User: The target is a DUF3861 family protein from Vibrio: MFSLMKKQKHYTVTLTQMTGTDPNTVQTLTFEFEDRECLFKIIEKLKKGDIVEDNEVPRFALGLRLIGPLVMSNRKSSLFAEFVPHFKAFMANVKKRVKKS
The starting minibinder is: GYPNEIEFPWSASREIKEEFRRRLLKIVDVRVVIEPGSVRVYFKEEDFGIIAQAADFAKAEYESGESMDSALEVFLLALEINALFLEPSKNQ

In silico complex, binder last:
Amino acid sequence: MFSLMKKQKHYTVTLTQMTGTDPNTVQTLTFEFEDRECLFKIIEKLKKGDIVEDNEVPRFALGLRLIGPLVMSNRKSSLFAEFVPHFKAFMANVKKRVKKS
Amino acid sequence: GYPNEIEFPWSASREIKEEFRRRLLKIVDVRVVIEPGSVRVYFKEEDFGIIAQAADFAKAEYESGESMDSALEVFLLALEINALFLEPSKNQ
């Protein structure tokens, strides 16, 4: 009934450590995740919200899209269950600040 | 309008479905239709990603063996946690 929805967006994240390393030992991490949201639209909207400096918005937006679904997926474990009401309150406050602008 | 629809098969009393509608309208601008065996939510194209994701979590909860009541609590929670740009419905 509520199972046939539009496709998820697929993201690849590549992180390369850029400081203080021998070029032959540069470390790179690549991982993938799916999200139904467009991260680039979220970044655009958050810049208008004046939550953090514009150059920090991609970091903040990505952090939210990575941690939020993980909180939901793990909400029943003791670690995350205890955190849920605090994260909910934080997201409510972020939403208020985005709306104020 | 509300060009998108999701249906939750749900045999709860009308009173319980009305409370779900009330809580949902405080979170997001949707149209909710209550039927004896289901609740239908009609939503905006711009909200598709967030509502679809919440439905994914609700479906996972239901498929794990939990009730539709529990699944819809998950639906609401996912909207509250992950829905930065949703506007509540205006109460008329």
Where do they meet?

Reply: The binder covers a largely nonpolar, helical face of the target, including L46, L64, P69, M72 and F87, bordered by charged residues such as R36, R75 and K88. It also meets the target's N-terminal tail around F2. All structures and binding outcomes here are computed, not measured.

User: What happens in the first round, with E7->K, Q53->P and E80->R?

Reply: Predicted binding is much weaker, so the start remains the running best. Binder R80 puts a positive charge beside target K88, where E80 makes a salt bridge. P53 gives up hydrogen bonds to target D35 and R65, and proline may also strain its helix. Position 7 has little contact either way.

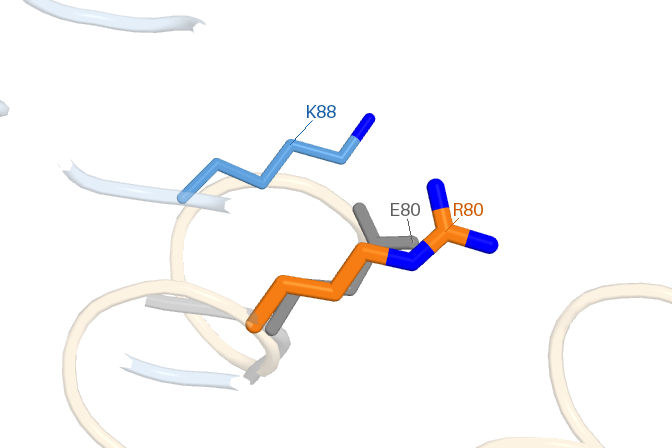
E80->R beside target K88, with the old side chain gray, the new one orange and target residues blue. In every panel, a dashed line is a polar contact in that particular model; only those that persist from model to model count as bonds in the text.

User: And K59->A, I81->L and L84->I?

Reply: Predicted binding is stronger, and this becomes the running best. On the third helix, binder L81 keeps target F87 and K88 and also reaches M72. A59 still lies against target F2, while I84 retains only L64 of its nonpolar partners. The contacts do not single out a responsible replacement.

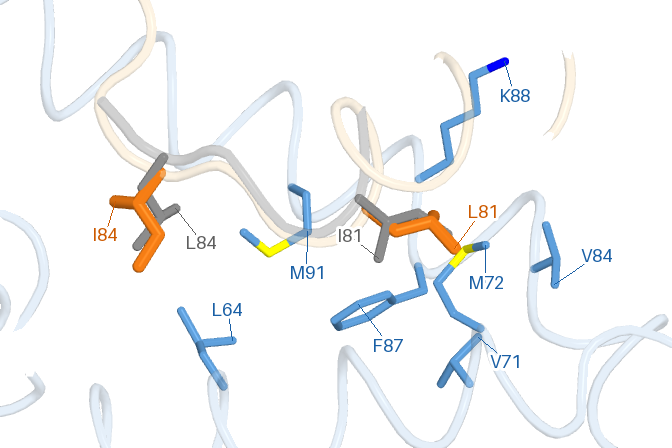
I81->L and L84->I with target L64, M72, F87, K88 and M91.

User: How do I50->L and L77->M fare?

Reply: The pair is computed to be unfavorable. Binder L50 keeps the backbone hydrogen bond to target E37, but M77 touches only M72, whereas leucine also reaches V84. The flexible methionine may fill that space less well.

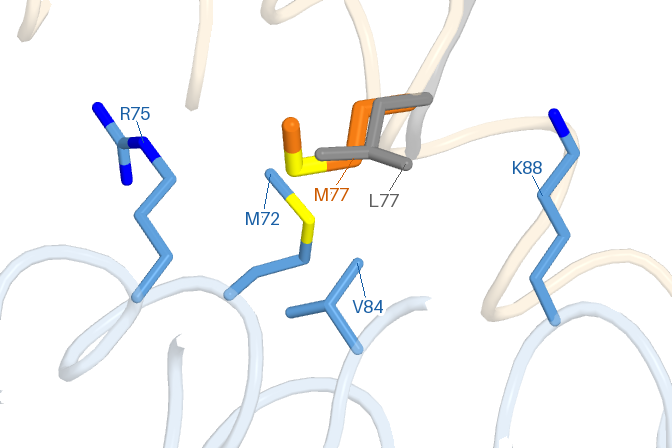
L77->M near target M72 and V84.

User: What about F48->E with L81->W?

Reply: Predicted binding is far weaker. Binder E48 hydrogen-bonds to the backbone of target K6 but loses phenylalanine's contact with L4, and other contacts with the tail disappear too. W81 gains target V71 and V84 and loses K88; its large ring may crowd the site.

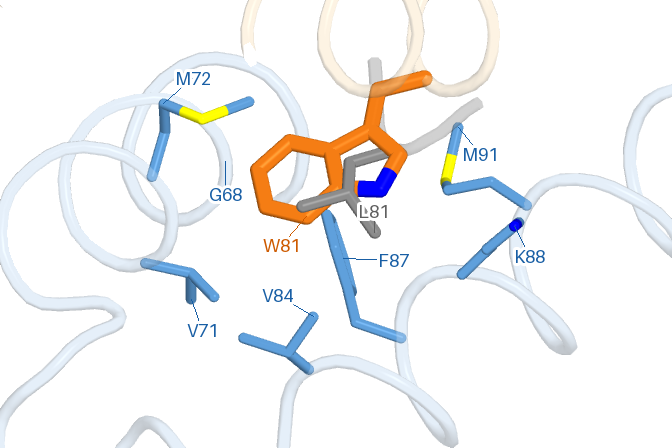
L81->W among target V71, M72, V84, F87 and K88.

User: Suppose we take F57->M, E61->M and V74->F?

Reply: These are computed to be strongly unfavorable. Binder F57 spans target P69, M72 and S73, while M57 keeps only P69. Uncharged M61 forfeits the salt bridges to target R75 and K76. F74 adds contact with target M72, apparently too little to compensate.

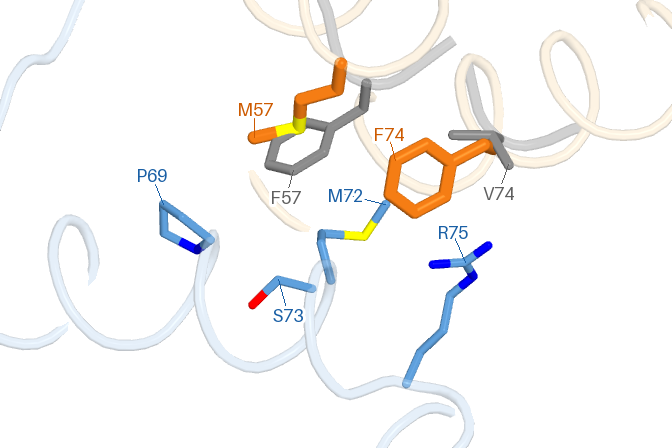
F57->M and V74->F near target P69, M72, S73 and R75.

User: What comes of A52->Q, E80->D and F85->Y?

Reply: Predicted binding is about the same, so the running best stays. Binder Q52 keeps target L4 and R36, and D80 preserves the salt bridge to K88. Y85 trades target L46 and V98 for hydrogen bonds to E37 and K41, which its hydroxyl makes possible.

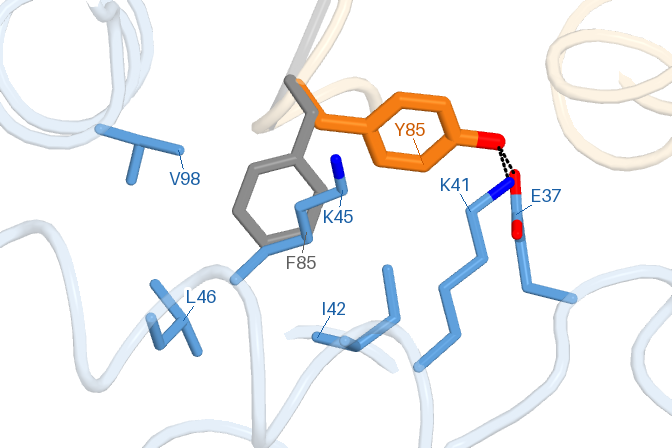
F85->Y with target E37, K41, I42, K45, L46 and V98.

User: And G49->D with L81->I?

Reply: The pair is computed to be roughly neutral and is not kept. Binder D49 gains a salt bridge to target K9 but sits near the negative E37, effects that may cancel. I81 keeps leucine's partners and adds target V71, suggesting either isomer fits.

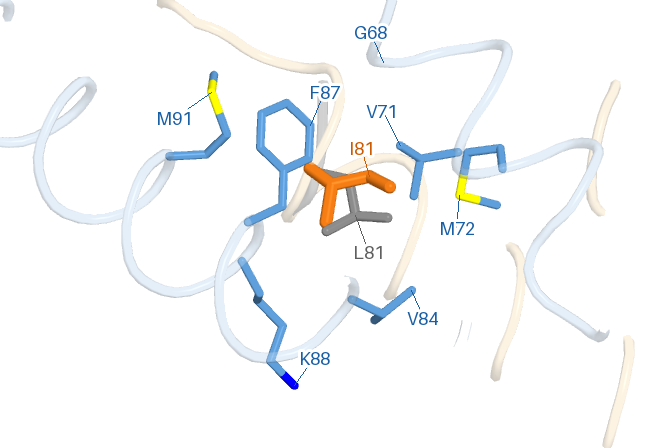
L81->I among target V71, M72, F87 and K88.

User: What do P9->R and A59->N do?

Reply: They leave predicted binding essentially unchanged and are not carried forward. Binder P9 only grazes target F2, and R9 finds no lasting partner. Polar N59 has less contact with F2 than alanine does, at no evident net cost.

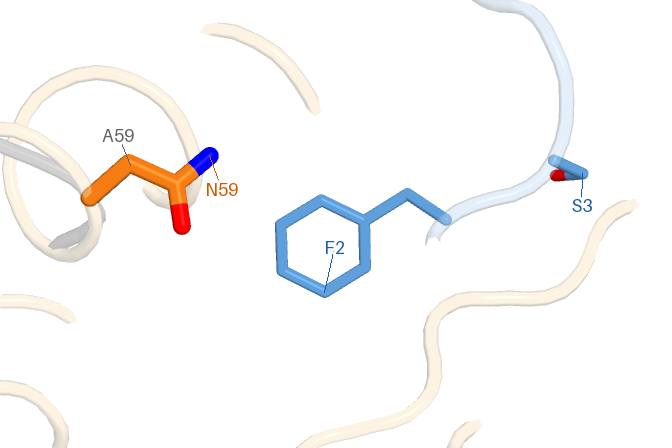
A59->N beside target F2 and S3.

User: How about F43->Y and E61->K?

Reply: Predicted binding becomes much weaker. Binder K61 bonds to the backbone of target S73 but loses the salt bridges to R75 and K76, as expected from reversing the charge. Binder E66 takes over those bridges, evidently without rescuing the design. Y43 also loosens from target L4.

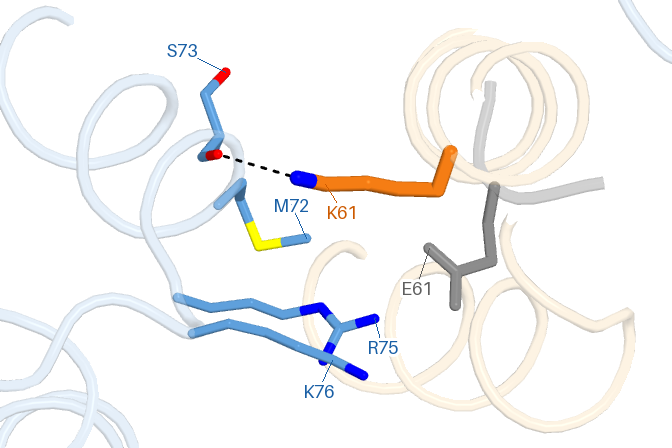
E61->K near target S73, R75 and K76.

User: What follows from A58->I, A78->L and P88->I?

Reply: This set is computed to be highly unfavorable. Binder I58 and L78 touch the same target residues as the alanines, F2 and M72, while I88 reaches I42, K45 and L46. The binder shifts, losing its Q53 bond to target R65 and its F57 contact with P69. The extra bulk may disturb a close fit.

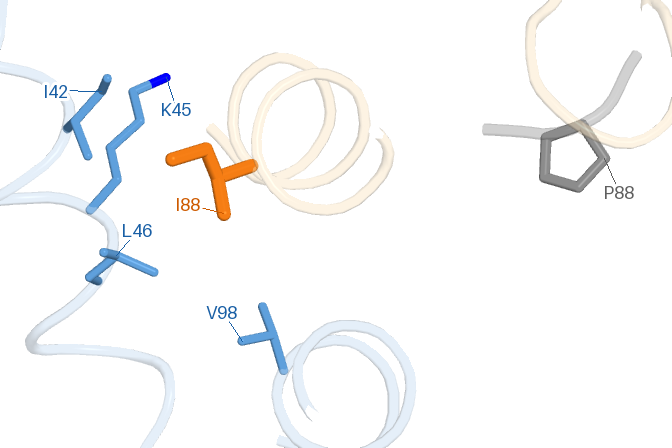
P88->I near target I42, K45 and L46, with the old binder laid onto the new pose.

User: And F43->Y, F57->L and A83->D?

Reply: Predicted binding is weaker, despite a new salt bridge from binder D83 to target K95. Y43 leaves target L4, and L57 keeps M72 but loses P69 and S73. Those lost surfaces plausibly outweigh the charge pair.

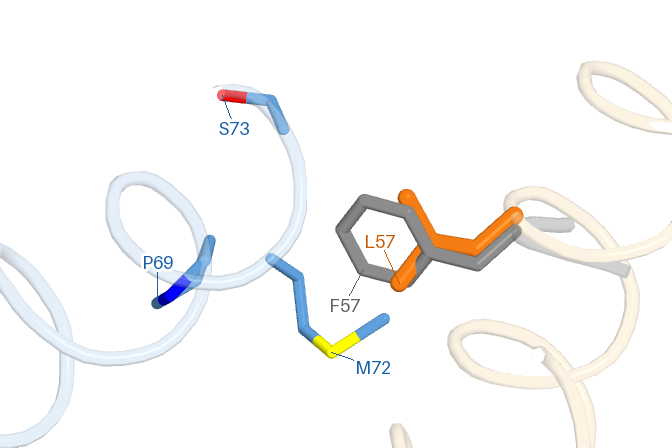
F57->L beside target P69, M72 and S73.

User: What about L77->I with F85->V?

Reply: Together they are computed to be unfavorable. Binder I77 loses target V84, as methionine does. In the C-terminal loop, V85 keeps only target K45, and seems too short to cover I42, L46 and V98 as phenylalanine does.

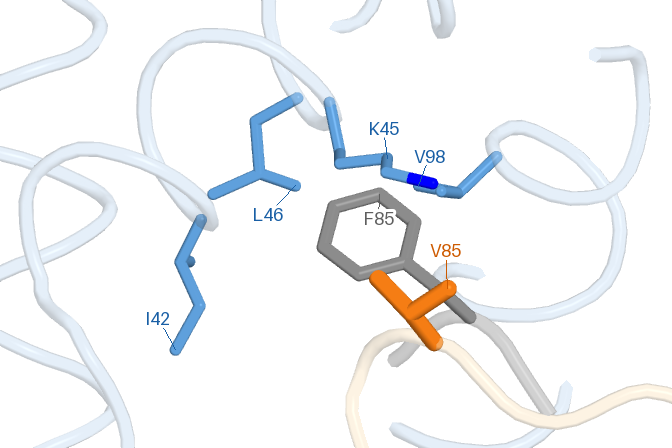
F85->V near target I42, K45, L46 and V98.

User: How does the design respond to V74->I and E87->H?

Reply: Its predicted binding is weaker. Binder I74 still rests on target R75, and position 87 has only glancing contacts before and after, so these explain little. Elsewhere, binder N82 loses target G68 and its backbone bond to R65, though another hydrogen bond to R65 forms.

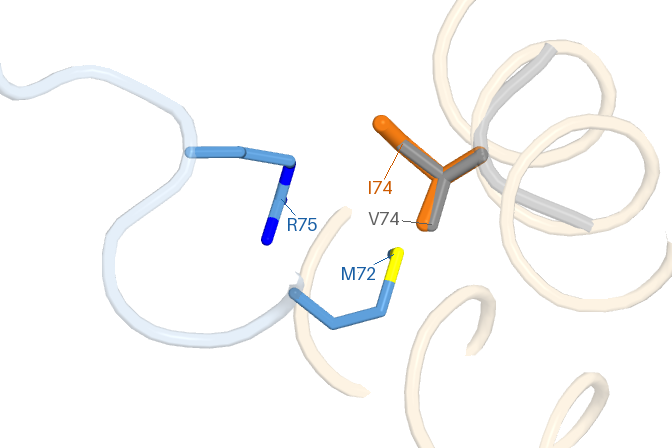
V74->I beside target M72 and R75.

User: And A59->L with E87->K?

Reply: The combination is computed to be unfavorable. Binder L59 touches target F2 just as alanine does, and K87 only brushes K95. Binder N82 again loses target G68. Removing an acid near the target's lysines could hurt, but the direct contacts leave the cause open.

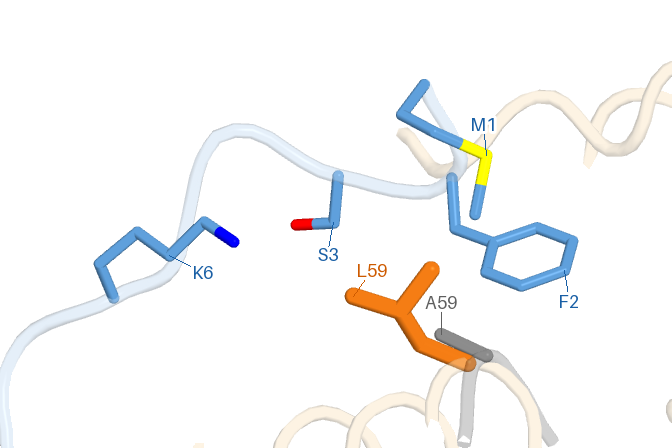
A59->L near target F2 and S3.

User: What do E5->Q and F57->L give?

Reply: They give weaker predicted binding. Binder position 5 hardly meets target L4 in either form, while L57 again loses P69 and S73. That makes the missing aromatic ring the likelier cause.

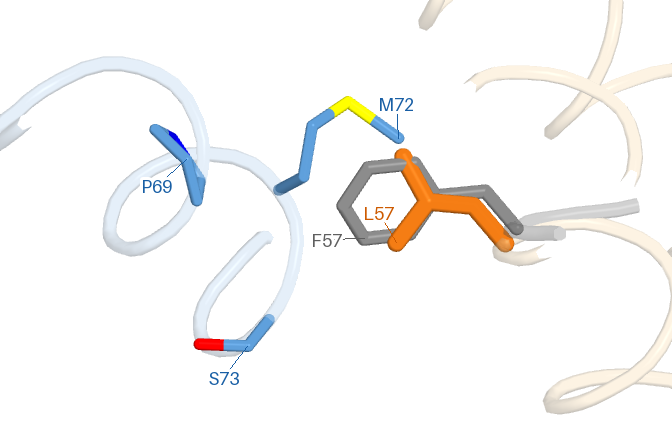
F57->L with target P69, M72 and S73.

User: What happens with A55->V and N82->L?

Reply: Predicted binding is stronger, making this the running best. Binder V55 settles against target F2, S3 and L4, where alanine only skims the tail. L82 keeps the backbone bond to target R65 and the contact with G68, and adds P69 and M72. Both replacements plausibly bury more nonpolar surface, though their shares cannot be separated.

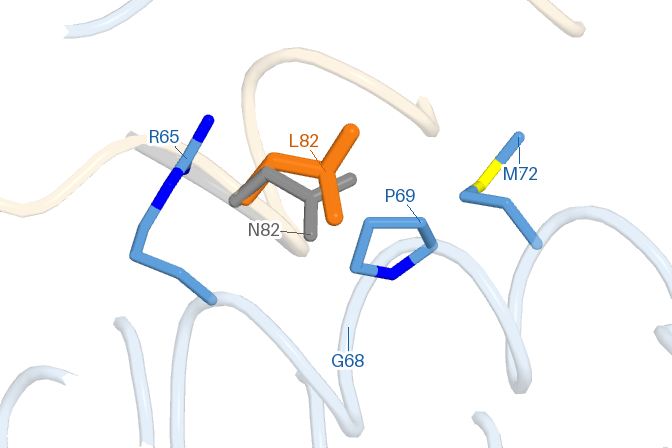
N82->L against target R65, G68, P69 and M72.

User: Which design is best overall?

Reply: The one carrying K59->A, I81->L, L84->I, A55->V and N82->L, with predicted binding far stronger than the start's: GYPNEIEFPWSASREIKEEFRRRLLKIVDVRVVIEPGSVRVYFKEEDFGIIAQAVDFAAAEYESGESMDSALEVFLLALELLAIFLEPSKNQ

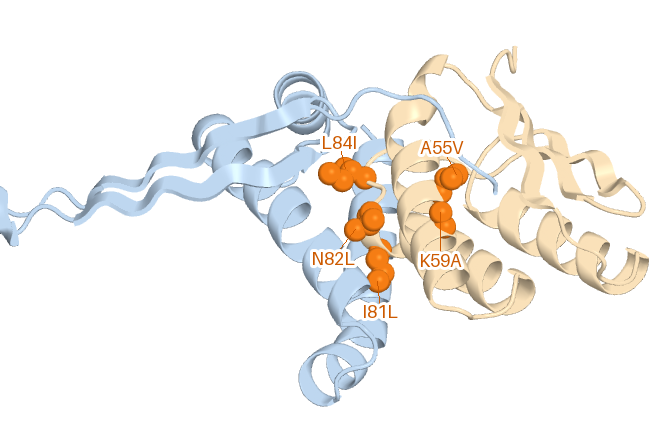
The final complex, with the target pale blue, the binder pale orange and the changed side chains as orange spheres.

User: So what does this target want from a binder?

Reply: The predictions favor fitted nonpolar side chains around target P69, M72 and F87: binder F57, L77 and L82, with leucine or isoleucine at 81. They favor an aromatic residue at binder 85 against target I42 and K45, and binder V55 and F43 along the target's tail. At the rim, they favor acids at binder 61, facing target R75 and K76, and at 80, facing K88.

Since the replacements come in groups, the cautions are inferences: avoid positive charge at binder 61 or 80, proline at 53, smaller side chains at 57 or 85, and added bulk at 58, 78 or 81.